# Designing a minibinder for a GNAT family acetyltransferase

The target is a GNAT family acetyltransferase from a Chloroflexota bacterium.

Target sequence: MDCRLKISVRPFTEEDYDSVITLWEKIFPGALPHNNPARDLRTRREVPSELFLVAIGEGRILGTVMAGLDGQQGWVYYLGVDPSFRRQGIGTSLMKRVEARLREMGCLELHLQIWASKAEVQAFYENLGYVSEGRQTMGKRL

Starting binder: MSAAERLIEILKNADDEQLDAAIDRFIDIFREEGQATDEIVEAFKLLIDKLGEERAGYFNMRLYLEFGPQALMQLYFQQ

Predicted starting complex, target first:
Amino acid sequence: MDCRLKISVRPFTEEDYDSVITLWEKIFPGALPHNNPARDLRTRREVPSELFLVAIGEGRILGTVMAGLDGQQGWVYYLGVDPSFRRQGIGTSLMKRVEARLREMGCLELHLQIWASKAEVQAFYENLGYVSEGRQTMGKRL
Amino acid sequence: MSAAERLIEILKNADDEQLDAAIDRFIDIFREEGQATDEIVEAFKLLIDKLGEERAGYFNMRLYLEFGPQALMQLYFQQ
């Protein structure tokens, strides 16, 4: 019997602040010293509510997704998963939930950017129904 | 020259240390301007292209948290 990681996805809340910073420090391990995300997040005035989602597993935040909607056009600006927990469906869970929420909000098309040098990232989004739109952009009709 | 035009010139020949500082510089310029002018969009797209995936993800995260999703929509989908 395979013990699979149970994942739940919900909107970010202010109580998640420190946990999300800890996650981001694992994703960006000292790559930009002047841009330490832990130091900057506490001074921000706006926290987007319904389209900033966290993935919870083993009592921890293991991933985040950030999206936006303008009219009927949506964009995913960030999808990040704890490097130690990749390939366990966390990214898929985050994308499926944010897509569902965007659909409920009237989004017809959802777009995102990928880097061409990451074929596995392209395949990930293709398995979710996204297609290339050229110039490092992929999209999906919702 | 505008601040965004000066940033564009810096980015043309930027080394890694200048790229690390450019995220903060762009955010300051965008905050001061308050809208996505043509030069700001050009600087944004040049910076995103040069940063690579991890740093670009970090940059998008910073912009999202500072300015919200509508600002990012303007930078990506200039109208």

All structures and binding effects here are computed predictions, not experimental results.

## Round 1

Q: The binder's loop residue E53 rests against target W115 and forms a salt bridge with target K118. What does the mutation E53D do?

A: Predicted binding is stronger, so this becomes the template, the best design so far. D53 touches target W115 and A116, without the salt bridge in this model. The shorter side chain may let the loop sit closer.

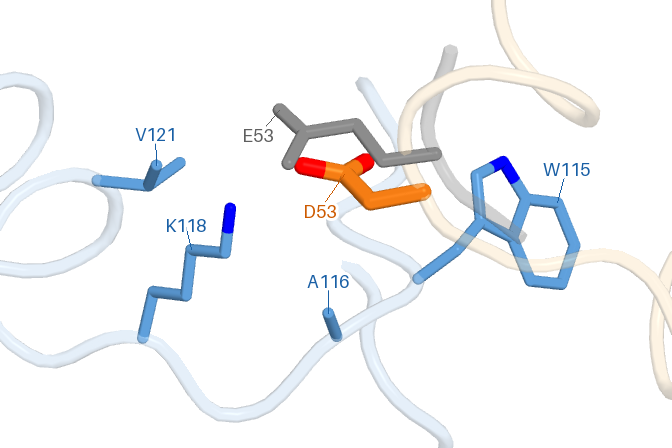
E53D near target W115, A116 and K118, with the old side chain gray, the new one orange and target residues blue. These views use one predicted model apiece and draw its polar contacts as dashes; the text follows the consensus of the predictions, so the two can differ.

## Round 2

Q: Binder I48 (helix 3) contacts target W115, and binder L72 (helix 5) contacts target Y77. How does I48W with L72V compare?

A: The pair ranks far worse and is dropped. W48 still reaches target W115, but V72 loses steady contact and the binder shifts. Either added bulk or lost packing could be responsible.

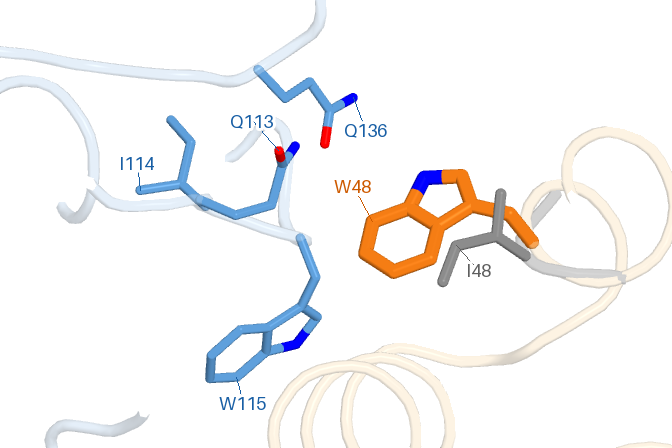
I48W near target Q113 and W115, with the old binder overlaid on the new pose.

## Round 3

Q: On helix 4, binder R62 hydrogen-bonds to target N35 and pairs with target D40. What follows from R62W?

A: The predicted effect is negative, and R62 stays. W62 lies against target P33 and R39, while binder Y58 loses its hold on target N35. Ring packing seems a poor substitute for arginine's polar contacts.

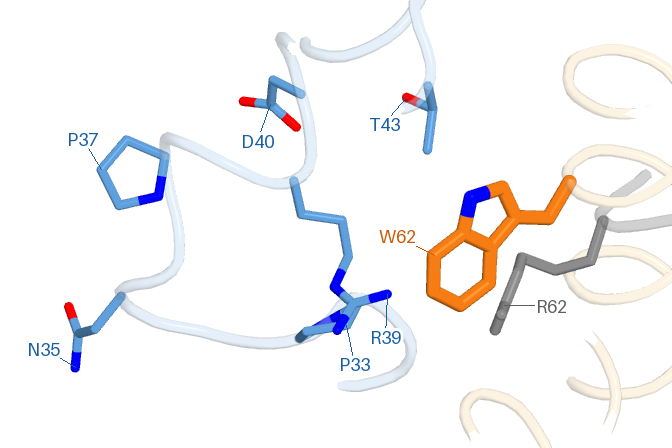
R62W beside target P33, N35, R39 and D40.

## Round 4

Q: Binder R62 engages target N35 and D40. Binder E66, also on helix 4, sits near that same acid and makes a backbone hydrogen bond with target R44. What about R62Y with E66D?

A: Together they are expected to hurt, and neither is kept. Y62 only grazes target N35, while D66 loses the backbone bond and remains near the like charge. Losing arginine may again matter, though the mutations cannot be separated.

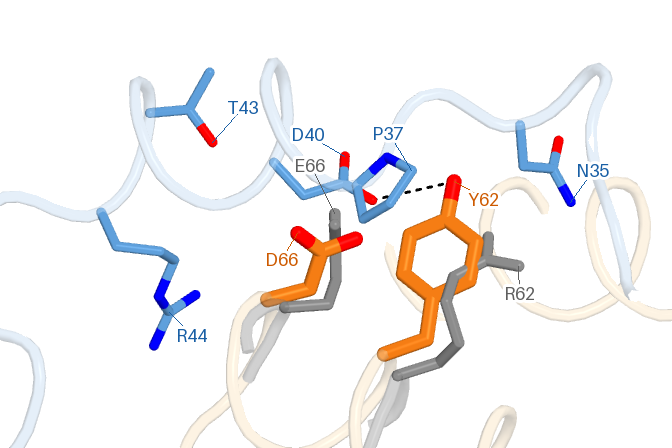
R62Y and E66D near target N35, D40 and R44.

## Round 5

Q: Binder M61 (helix 4) nestles among target W24, F28, P37, M66 and Y78. How does M61E fare?

A: It brings a large predicted loss and is discarded. The binder can no longer be placed reliably, probably because burying a charge in this hydrophobic pocket is costly.

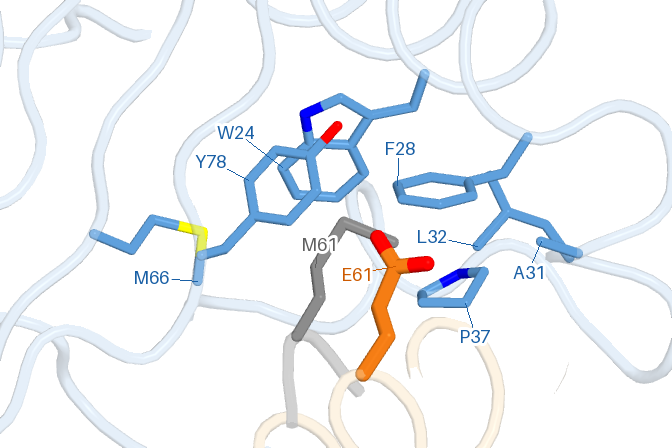
M61E among target W24, F28, M66 and Y78.

## Round 6

Q: Binder G57 (helix 4) just brushes target Y78. What happens with G57F?

A: Predicted binding is much weaker, so glycine stays. F57 meets target W24, F28, L32 and Y78, but the binder moves and its Y58 leaves target F28 and N35. The ring likely needs more room than the template allows.

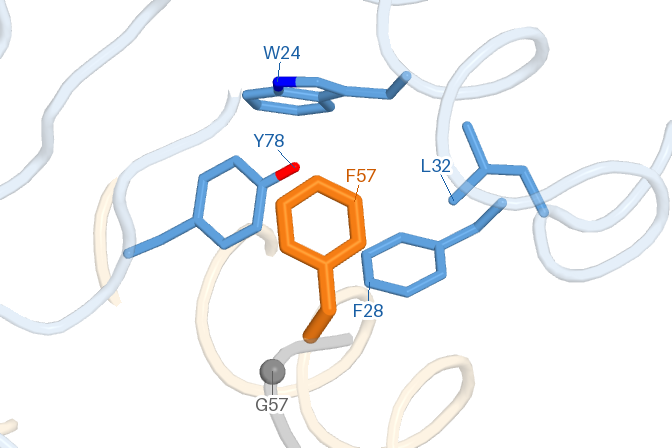
G57F with target W24, F28, L32 and Y78.

## Round 7

Q: Binder Y64 (helix 4) lies against target P48, S49, M66, A67 and Y77, hydrogen-bonding to S49 and the A67 backbone. What is the effect of Y64I?

A: It ranks far worse and is set aside. No dependable binding arrangement emerges. Isoleucine presumably cannot replace the ring's broad surface or the hydroxyl's bonds.

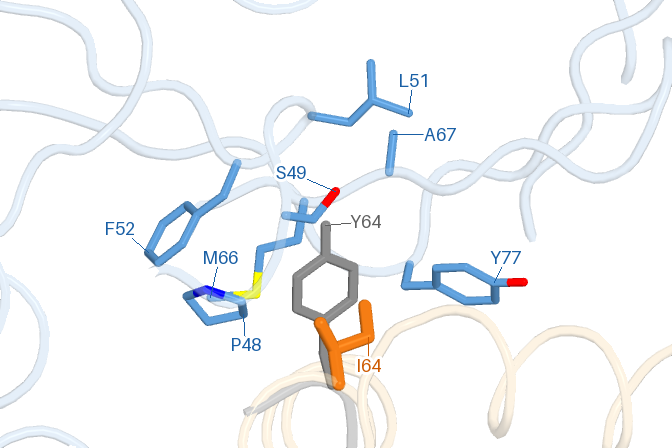
Y64I overlaid on the earlier pose, near target S49, M66, A67 and Y77.

## Round 8

Q: Binder R55 (helix 4) has only glancing contact with target L32. How does the charge reversal R55E compare?

A: The predicted effect is about neutral, and the template stands. E55 makes no lasting target contact, suggesting that this position contributes little.

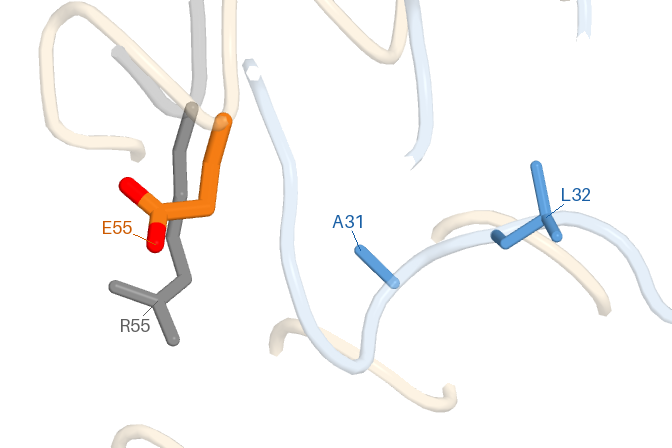
R55E near target A31 and L32.

## Round 9

Q: Binder Y64 contacts target P48, M66 and Y77 and hydrogen-bonds to target S49 and A67. What does Y64R do?

A: The predicted effect is strongly negative, so Y64 remains. The binder's placement becomes uncertain. Arginine offers length and hydrogen-bond donors, but its charge and shape probably suit this largely nonpolar site poorly.

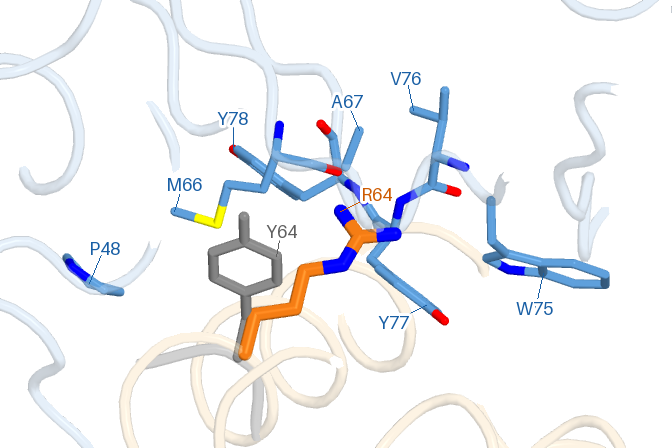
Y64R overlaid on the earlier pose, near target P48, M66, A67 and Y77.

## Round 10

Q: Binder E54 (helix 4) leans on target F28, and binder L72 on target Y77. How does E54G with L72M fare?

A: This is a predicted loss, and the template is unchanged. M72 keeps its contact, but G54 scarcely reaches target F28, which binder Y58 also loses. Glycine may remove packing and loosen the helix, although its share is not isolated.

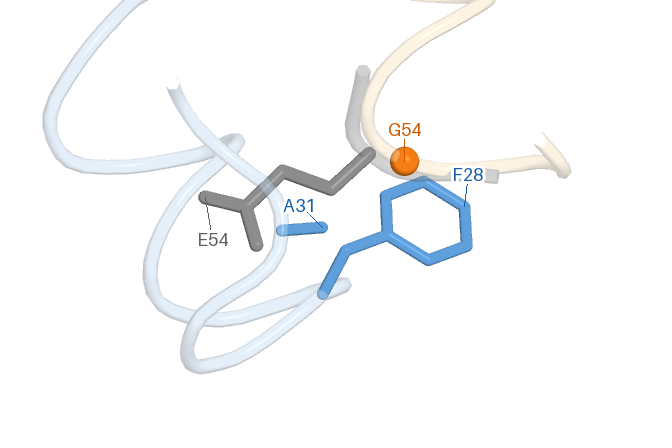
E54G near target F28 and A31, with the old binder overlaid on the new pose.

## Round 11

Q: Binder M73 (helix 5) touches target D70 and W75 and makes a backbone hydrogen bond with target Y77. What follows from M73Y?

A: It is expected to help and joins E53D in the template. Y73 keeps the target D70 and Y77 contacts but leaves W75. Binder Y64 gains target F52, while binder R62 loses its salt bridge. These contacts do not clearly explain the improvement.

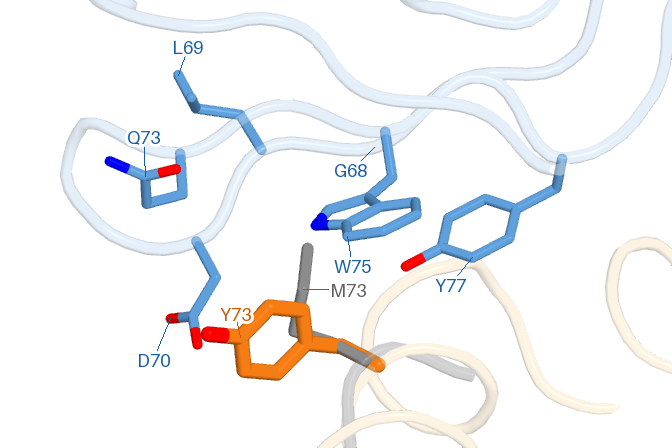
M73Y beside target D70, W75 and Y77.

## Round 12

Q: Binder G57 now sits at the fringe of target F28, Y78 and W115. What happens with G57Y?

A: It ranks worse and is not adopted. Y57 contacts target Y77, Q113 and W115 and hydrogen-bonds to the target's Y78 backbone, but the binder docks differently. As with phenylalanine, the ring's bulk seems to displace it.

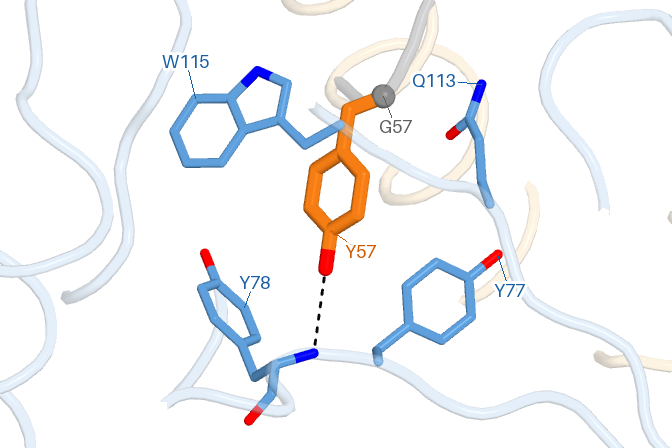
G57Y near target Y77, Y78, Q113 and W115, with the old binder overlaid on the new pose.

## Round 13

Q: Binder Y64 retains its hydrogen bonds to target S49 and A67, and its packing now includes target F52. How does Y64V compare?

A: Predicted binding is far weaker, and tyrosine stays. The modelled complex is unreliable, as with isoleucine and arginine. The site appears to need tyrosine's combination of ring and hydroxyl.

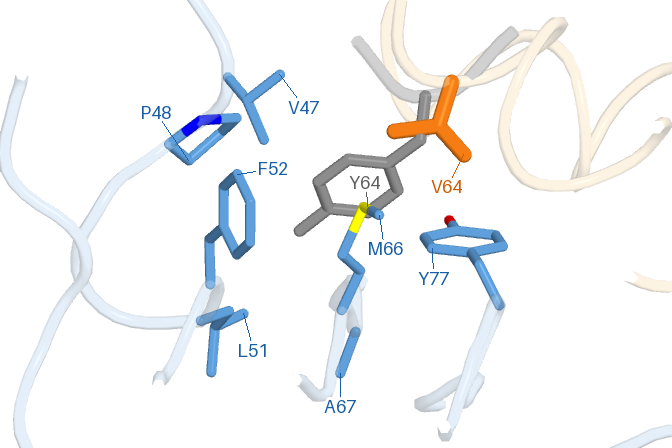
Y64V near target F52, M66, A67 and Y77.

## Round 14

Q: In this template, binder D53 forms a salt bridge with target K118, and binder P69 (helix 5) touches target S49 and G68. What about D53R with P69I?

A: The predicted loss is large, and both are dropped. The binder finds no convincing position. R53 might repel target K118, or losing proline might reshape the start of helix 5.

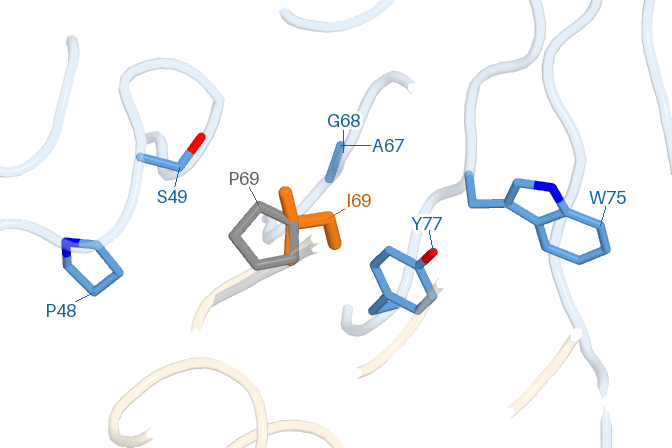
P69I overlaid on the earlier pose, near target S49 and G68.

## Round 15

Q: Binder D20 (helix 2) has no consistent target contact in the template. What does D20Q do?

A: Predicted binding is essentially unchanged, so D20 stays. Q20 hydrogen-bonds to the backbone of target A31, but a bond at the interface's edge may merely replace one with water.

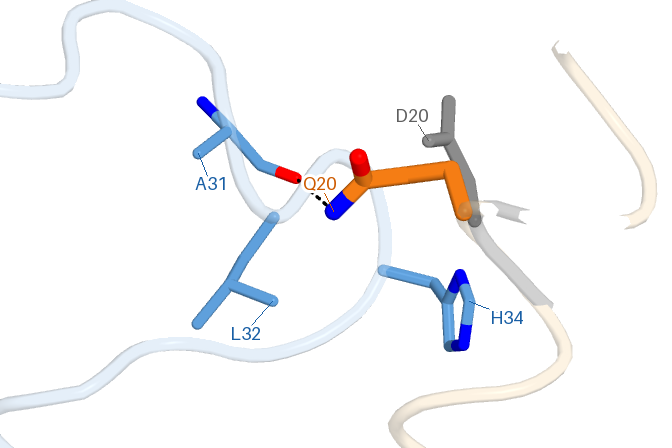
D20Q near target A31, L32 and H34.

## Round 16

Q: Binder M61 contacts target W24, F28, M66 and Y78, and binder E66 makes a backbone hydrogen bond with target R44. How does M61A with E66Q fare?

A: The pair ranks better and enters the template. A61 keeps target W24, M66 and Y78, while Q66 hydrogen-bonds to target T43. Binder helix 2 gains contacts with target H34 and N36. A smaller nonpolar residue may allow closer seating, and glutamine may relieve repulsion from target D40, but neither mutation is tested alone.

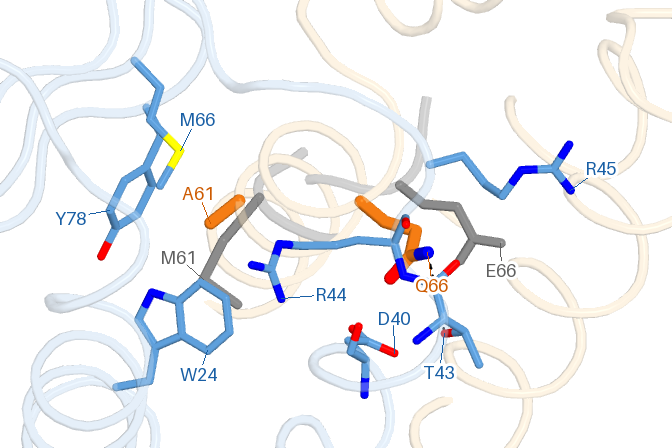
M61A and E66Q near target W24, T43, M66 and Y78.

## The final design

The best design carries E53D, M61A, E66Q and M73Y and ranks far better than the start, with a confidently predicted interface.

Final binder: MSAAERLIEILKNADDEQLDAAIDRFIDIFREEGQATDEIVEAFKLLIDKLGDERAGYFNARLYLQFGPQALYQLYFQQ

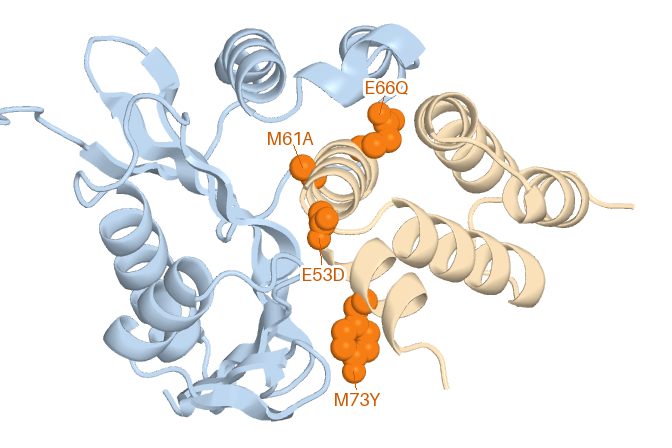
The final complex, with the target pale blue, the binder pale orange and mutated side chains as orange spheres.

## What this target wants from a binder

The predictions favor an interface centered on binder helix 4. Position 64 prefers tyrosine, which packs against target F52, M66 and Y77 and hydrogen-bonds to target S49 and A67. Position 61 suits a nonpolar side chain facing target W24, M66 and Y78; alanine suffices alongside Q66, which bonds to target T43. Arginine is preferred at 62, by target N35 and D40, and glycine at 57. Binder Y58 and L65, never varied, also cover the target's aromatic surface around W24.

Farther out, the models favor aspartate at binder position 53 and tyrosine at 73, which meets target D70 in the final complex. Binder positions 20 and 55 tolerate the changes tried.

The predictions argue against a negative charge at binder position 61, aromatic rings at 57 or 62, and isoleucine, valine or arginine at 64. Extra contacts are not expected to pay when they displace this core.